Biochemist: The target is NusB, a bacterial transcription antitermination protein.

Its sequence is: MTARNKARAAARLAAVQALYQHDMEATPQASLLDEFHRHRLGMEIDEDQYAKAETAFFDDVVKGVIARRDEIDEILTGKLAEGWSLARLDKTMLQILRCGAWELMARADVPTGAAISEYVDVAHAFFEAREAKFVNGVLDSVAKAVR

The starting minibinder, 65 residues long, is: MSKAEIARRMRRRAFALLMKTGNHKDVKRFFLLSNKLQEALLDGKISIEEFDKKLDDFIEELASQ

Backbone model:
């Protein structure tokens, strides 16, 4: 994985964690972004040419998901099996799906398969293969609706 | 020490680990260990200095694979 790709992957992981914190602790958006910027999203190697761009990507995801929460949640609810609700999902899983859906909706510059694959990878940081397959299936269904 | 501060210390290292290895499964292994250390820290069984040292040692171990 290239340095740029690793930085983008860290930004996606960071965005999922930030949104989890936002939901669980009601952390204001500005404080949330500031906290994650202070740690440079884990970019301890001098990769300044990518650091600003991937910090901007992180901000875009977090701000975008918060701003479009109701729209994103409505789309996701429509892709779950009947009788399921977002409230029944693991809270980290919910954030992965929200970020993935947002990226599919808002980032036409990212190919569909790449965006889905990246959030399947994030799922591997928290869950087993079954959960990663679930993320793939839900986001594939979202992509068919919004791409 | 607050849970939020502990989470921040863990997240910083998880992000650094992902930057080094590019492998989200290494991050999962890191979280499994660090969650156990978090319990010990909250219970007062280890100091914050020992917590940070153990996290850094684990990062080094995972990054060297």
């Amino acid at each position: 994985m290239t340095a740029r790709n690793k930085a983008r992957a860290a930004a996606r992981l960071a965005a999922v964690q930030a949104l989890y914190q936002h939901d669980m602790e009601a952390t204001p958006q500005a404080s949330l972004l500031d906290e994650f910027h202070r740690h440079r999203l884990g970019m301890e190697i001098d990769e300044d040419q990518y650091a600003k761009a991937e910090t901007a990507f992180f901000d875009d995801v977090v701000k975008g998901v918060i701003a479009r929460r109701d729209e994103i949640d409505e789309i996701l609810t429509g892709k779950l099996a009947e009788g399921w609700s977002l409230a029944r999902l693991d809270k980290t899983m919910l954030q992965i799906l929200r970020c993935g859906a947002w990226e599919l909706m808002a980032r036409a510059d990212v190919p569909t398969g790449a965006a889905i694959s990246e959030y399947v990878d994030v799922a591997h940081a928290f869950f087993e293969a079954r959960e990663a397959k679930f993320v793939n299936g839900v986001l594939d269904s979202v992509a068919k609706a919004v791409r | 020490m607050s849970k939020a501060e502990i989470a921040r210390r863990m997240r910083r290292r998880a992000f650094a680990l992902l930057m080094k290895t590019g492998n989200h499964k290494d991050v999962k292994r890191f979280f499994l260990l660090s969650n156990k250390l978090q319990e010990a820290l909250l219970d007062g069984k280890i100091s914050i200095e020992e917590f940070d040292k153990k996290l850094d040692d684990f990062i080094e171990e995972l990054a060297s694979q």

Where does it sit?

Structural biologist: Its first two helices lie against a mostly helical surface formed by NusB's N-terminal region and a stretch near its C-terminus. Every structure and outcome here is a computational prediction, not an assay result.

Biochemist: The first step is R8G. Is that variant predicted to be a stronger binder than the starting design?

Structural biologist: R8, in the binder's first helix, touches target E35 and hydrogen-bonds to H39. The variant is predicted to be stronger, so R8G is carried forward. Glycine makes no steady contact with NusB, and the contacts don't explain the gain.

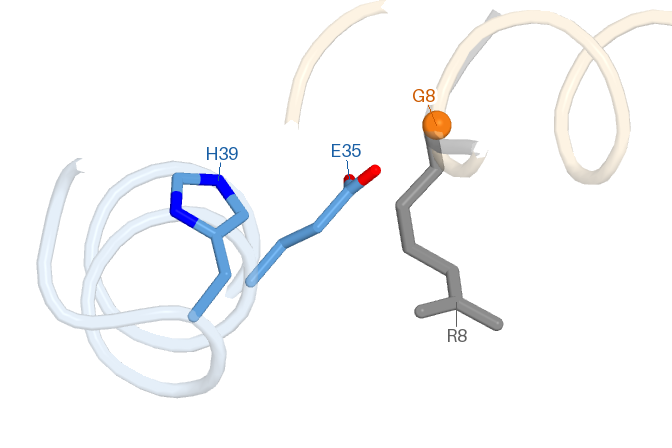
R8G is shown near target E35 and H39, with the old side chain gray, the new residue orange and target residues blue. Here and below, any dashes link polar atoms that lie close in one sampled model; the description keeps to bonds found in a majority of the models.

Biochemist: Would H24R strengthen the modelled grip?

Structural biologist: H24, in the binder's second helix, nestles against target D121, V122, H124 and A125. The predicted grip weakens greatly, and no reliable pose emerges. Arginine could pair with D121 in principle, but is probably too long for this niche.

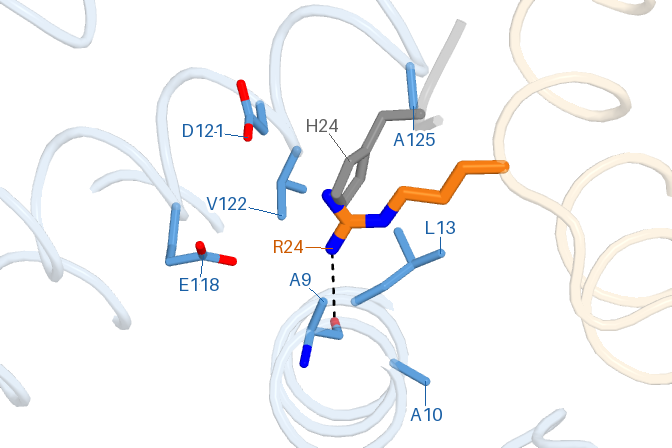
H24R is shown with target L13, E118, D121, V122 and A125.

Biochemist: Suppose I'm considering ordering A16K. Is it expected to bind better or worse than the best design so far?

Structural biologist: Binder A16, in the first helix, only grazes target G42. Predicted binding is far worse, with no dependable placement. There may be too little room for lysine beside that target loop.

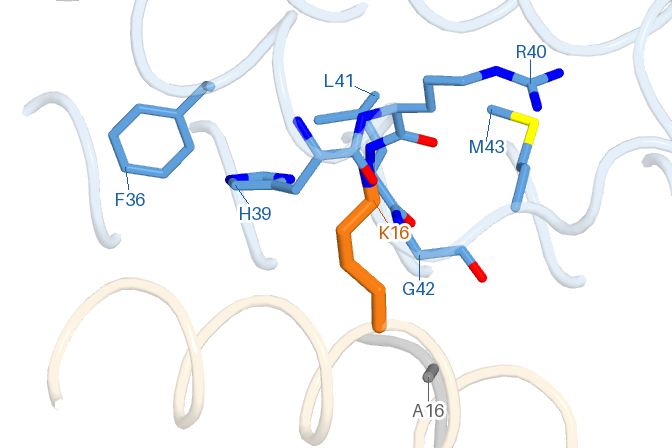
A16K is laid onto the earlier pose beside target H39, R40, L41, G42 and M43.

Biochemist: What's L18K predicted to do to binding?

Structural biologist: The binder's first helix rests L18 on target A9, A10 and L13. Lysine is expected to diminish binding sharply. The pose becomes uncertain, plausibly because burying a charge against nonpolar side chains is costly.

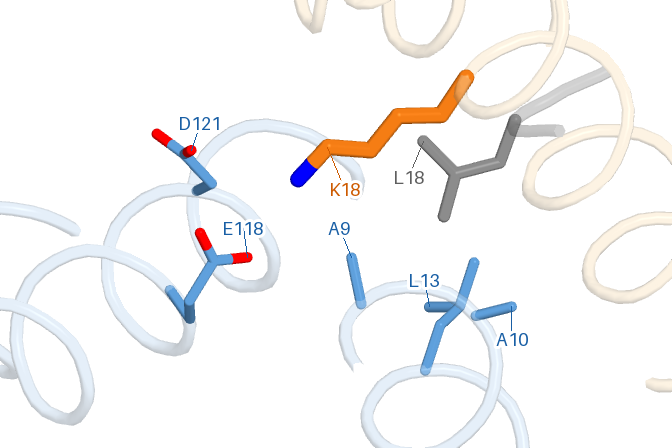
L18K is shown with target A9, A10, L13, E118 and D121.

Biochemist: Any computed binding penalty from F15W?

Structural biologist: Binder F15, also in the first helix, sits among target L13, A14, F36 and L41. A large penalty is predicted, with no trustworthy pose. Tryptophan's double ring probably overfills this hydrophobic pocket.

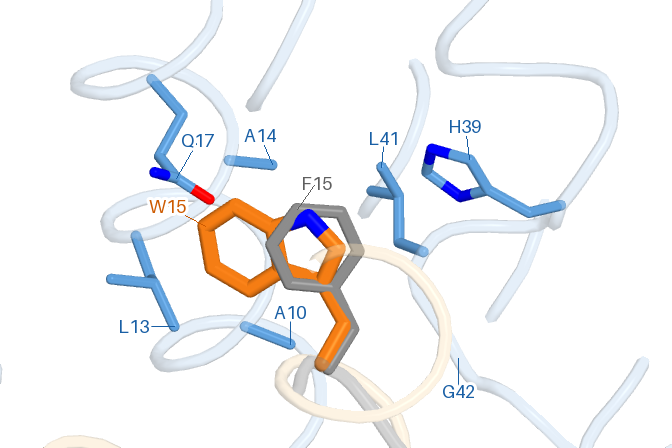
F15W is laid onto the earlier pose among target L13, A14, Q17 and L41.

Biochemist: Which is predicted to bind more tightly, the A4G variant or the best design so far?

Structural biologist: A4, early in the binder's first helix, just brushes target E25. The best design so far wins by a wide predicted margin, and the variant has no convincing placement. So faint a contact hardly explains that, though glycine may loosen the helix, particularly with G8 one turn away.

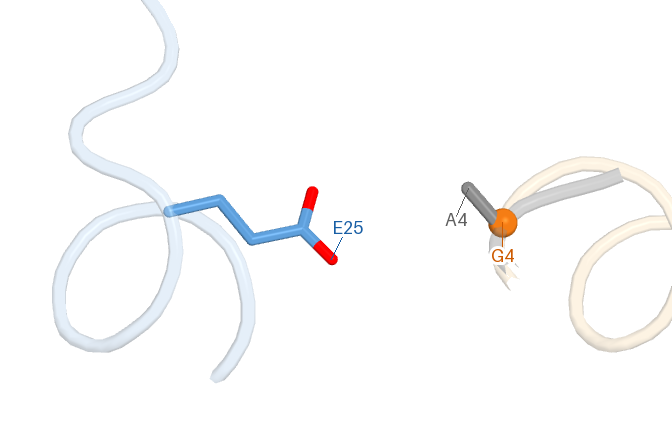
A4G is overlaid on the earlier pose near target E25.

Biochemist: Is K28E expected to be a stronger binder?

Structural biologist: K28, in the binder's second helix, touches target A125, hydrogen-bonds to the F127 backbone and forms a salt bridge with E128. The variant is predicted to be far weaker, and its pose is unresolved. Glutamate cannot donate that hydrogen bond and probably repels E128.

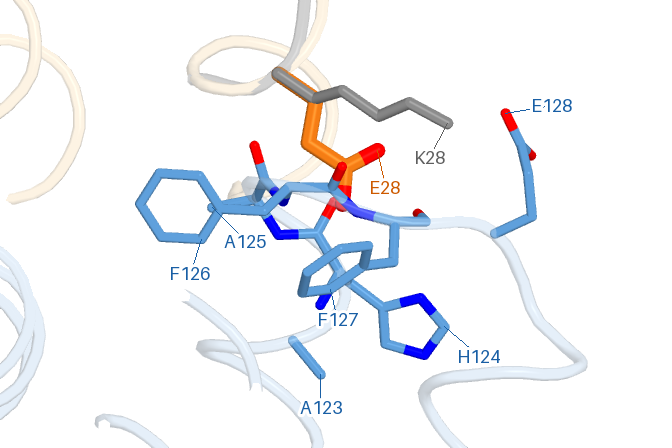
K28E is overlaid on the earlier pose by target A125, F127 and E128.

Biochemist: Would K28R tighten the predicted grip?

Structural biologist: It replaces the same lysine, with the same partners. Yes, modelled binding strengthens, and K28R joins R8G. Arginine keeps the hydrogen bond and salt bridge while lying along target H124 through E128. Its broader charged group likely adds packing without sacrificing the pairing.

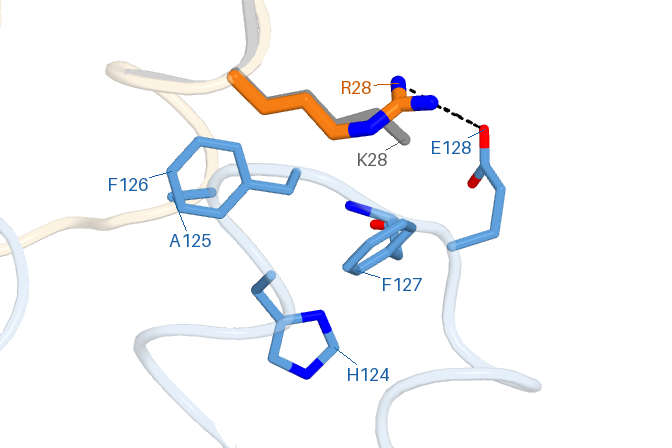
K28R is shown with target H124 through E128.

Biochemist: If I order V27M, is the expected binding better or worse?

Structural biologist: Binder V27, in the second helix, leans on target A125. Much worse binding is predicted. No clear pose is found, and I suspect the gap suits a short side chain better than a long one.

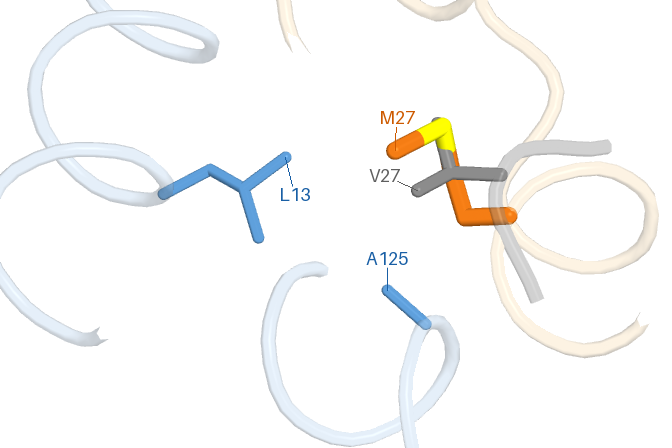
V27M is shown with target L13 and A125.

Biochemist: What is M19Y likely to do?

Structural biologist: M19, late in the binder's first helix, tucks among target K6, A7, A10 and M43. Predicted binding falls steeply, leaving the placement in doubt. A rigid ring probably cannot follow the crevice as flexible methionine does.

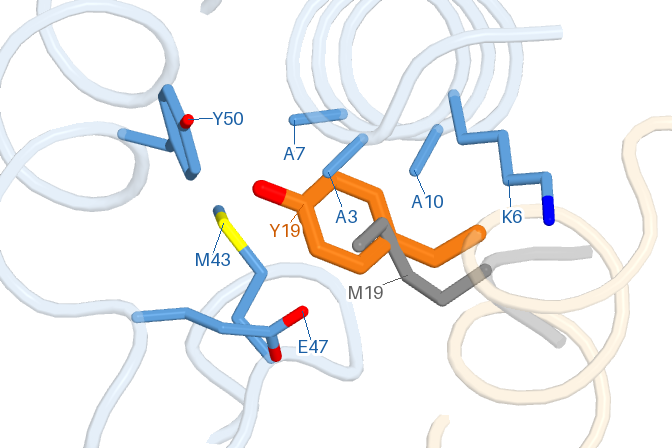
M19Y is laid onto the earlier pose among target K6, A7, A10 and M43.

Biochemist: Does F15L carry a penalty?

Structural biologist: Binder F15 now contacts target L13, A14, F36, H39 and L41. There is a large predicted bonus instead, so F15L is kept. Leucine gives up H39, retains the others and adds target A10 and Q17. Binder V27 gains target L13, while binder R11 and L18 lose target F36 and A10, respectively. The smaller, branched side chain seems to seat better in the pocket.

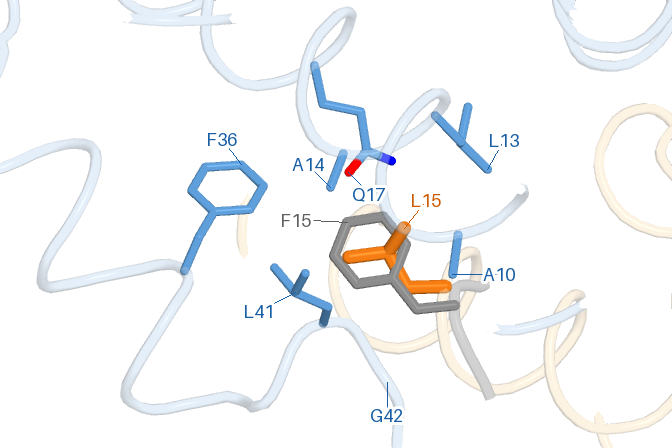
F15L is shown with target A10, L13, A14, Q17, F36 and L41.

Biochemist: Compare R11L with the best design so far. Which is expected to hold tighter?

Structural biologist: Binder R11, in the first helix, lies against target Q17 and hydrogen-bonds to Q21. The best design so far is predicted to hold tighter. Leucine touches target Q17 and F36, but the pose shifts: binder R12 loses its packing against target H39, and binder L15 loses target Q17 and F36. The missing hydrogen bond may have kept the helix aligned.

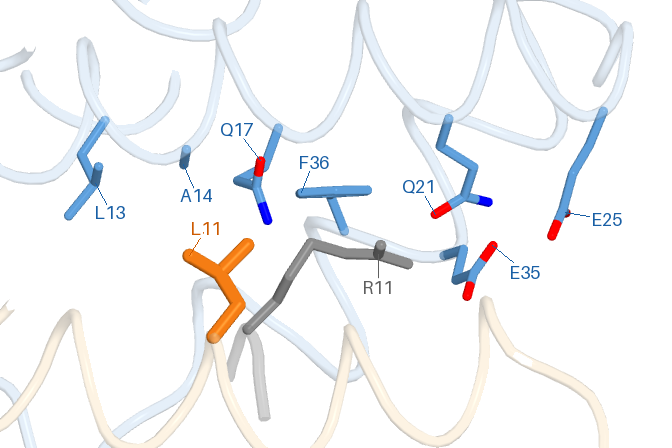
R11L is shown with target Q17, Q21, E35 and F36.

Biochemist: Is G22M predicted to make a stronger binder?

Structural biologist: G22, in the loop between the binder's first two helices, skims target M1 and K6. No, computed binding is far weaker, with no settled pose. The turn may need glycine's backbone freedom or lack room for a side chain.

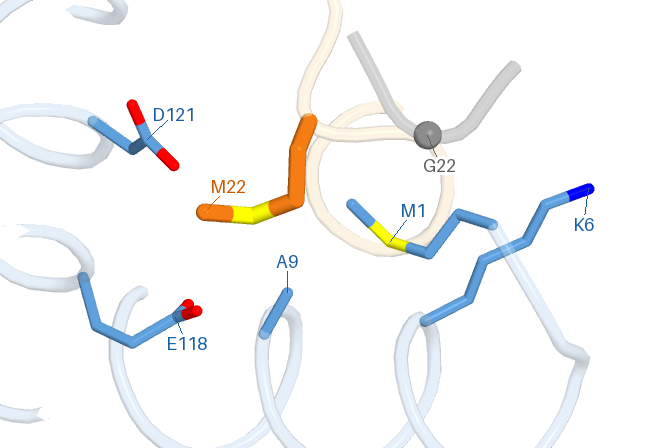
G22M is overlaid on the earlier pose near target M1, K6 and A9.

Biochemist: Would R11H improve the modelled hold?

Structural biologist: This again removes the arginine that meets target Q17 and Q21. The predicted hold weakens severely. Histidine keeps Q17 but hydrogen-bonds to target R40 instead of Q21. Despite some new contacts elsewhere, binder L15 loses target Q17 and F36, and binder M19 loses target G42. Like leucine, histidine may lack the reach to anchor the helix at Q21.

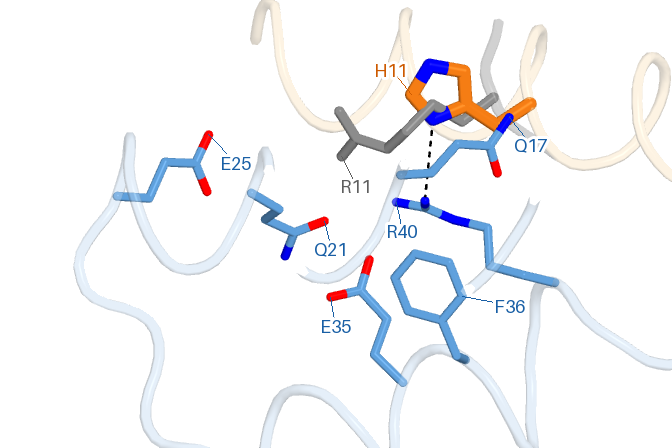
R11H is shown with target Q17, Q21, F36 and R40.

Biochemist: And if I order L15M, is binding expected to be better or worse?

Structural biologist: Binder L15 fits against target A10, L13, A14, Q17, F36 and L41. Predicted binding is worse. Methionine retains only A14, F36 and L41, suggesting that leucine's branched shape matters as well as its hydrophobicity.

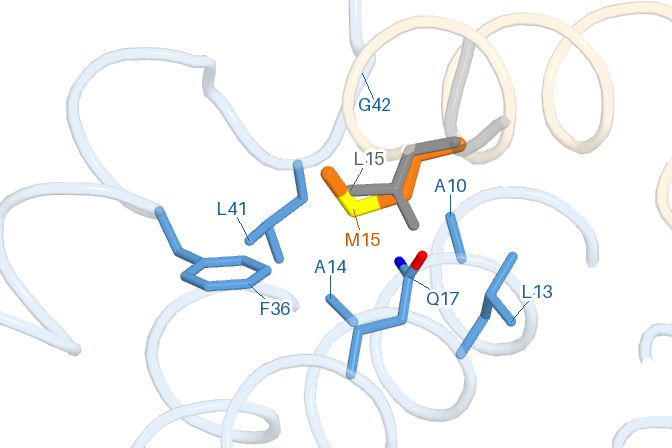
L15M is shown with target A10, L13, A14, Q17, F36 and L41.

Biochemist: What effect is M19D likely to have?

Structural biologist: Binder M19 currently touches target K6, A7, A10, G42 and M43. Binding is expected to drop sharply, and no credible pose appears. Even with K6 nearby, aspartate is probably too short and too polar for this largely nonpolar crevice.

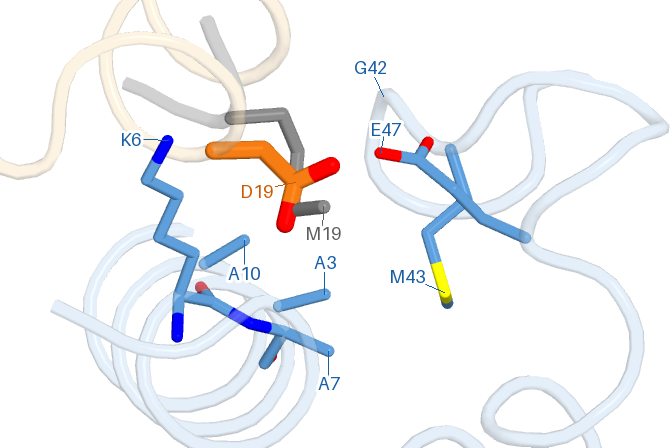
M19D is laid onto the earlier pose among target K6, A7, A10, G42 and M43.

Biochemist: Any penalty from R12Y?

Structural biologist: Binder R12, in the first helix, rests against target H39 and hydrogen-bonds to it. Yes, a penalty is predicted. Tyrosine touches target E35 and H39 without that bond. Binder R11 gains packing against target Q21, but binder L15 loses target Q17, F36 and L41, so the ring may unsettle the neighboring pocket.

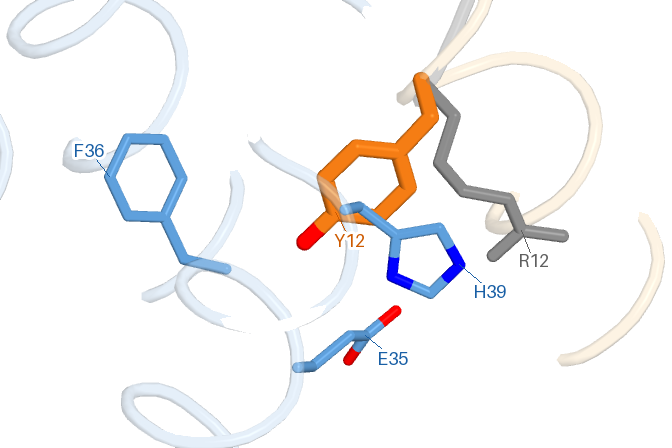
R12Y is shown with target E35, F36 and H39.

Biochemist: Between R12K and the best design so far, which is predicted to bind more tightly?

Structural biologist: The same arginine against target H39 is replaced. The predictions strongly favor the best design so far, and the variant cannot be placed reliably. Positive charge alone seems insufficient, with arginine's reach and hydrogen-bonding geometry likely mattering too.

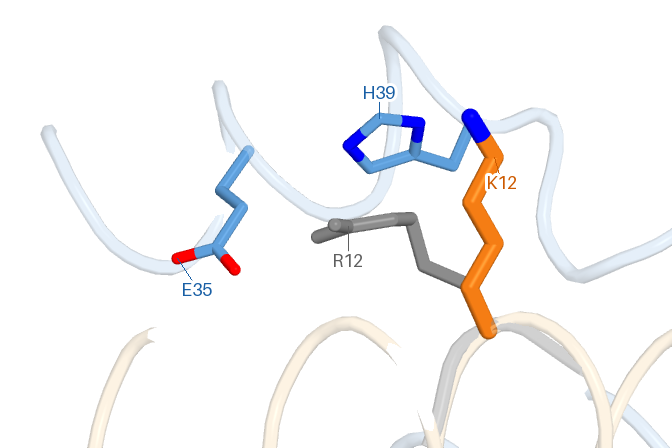
R12K is overlaid on the earlier pose beside target E35 and H39.

Biochemist: Which design is best overall?

Structural biologist: R8G+K28R+F15L, which is predicted to bind far better than the start and has a confidently modelled interface.

Its sequence is: MSKAEIAGRMRRRALALLMKTGNHKDVRRFFLLSNKLQEALLDGKISIEEFDKKLDDFIEELASQ

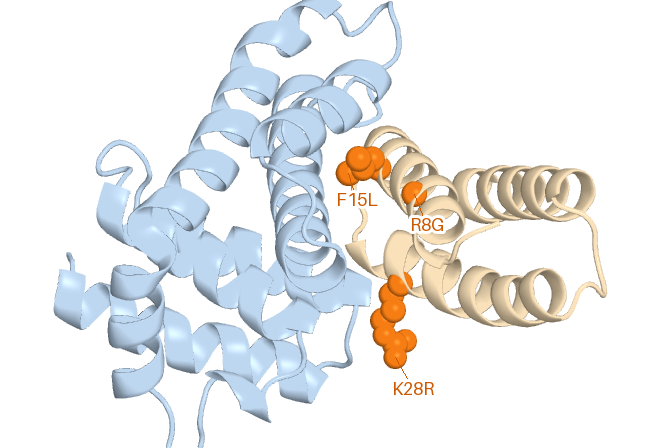
The whole final complex shows NusB in pale blue and the binder in pale orange, with the substitutions R8G+K28R+F15L as orange spheres.

Biochemist: So what does NusB want from a binder?

Structural biologist: The predictions favor a closely fitted hydrophobic center. At binder position 15, leucine suits the pocket around target L13, A14, F36 and L41 better than phenylalanine, methionine or tryptophan. Binder L18 and flexible M19 cover the target's alanine-rich first helix, while compact H24 and V27 sit against target A125.

Around that center, they favor arginine at binder positions 11, 12 and 28, reaching target Q21, H39, and the F127 backbone with E128, respectively. Not every polar contact helps, since glycine outperforms arginine at binder position 8.

They argue against charges at binder positions 18 and 19, an acid at 28 and oversized rings at 15 or 19. They also disfavor long side chains at 16, 22, 24 and 27, and glycine at 4, so even a residue that scarcely meets NusB may not be free to change.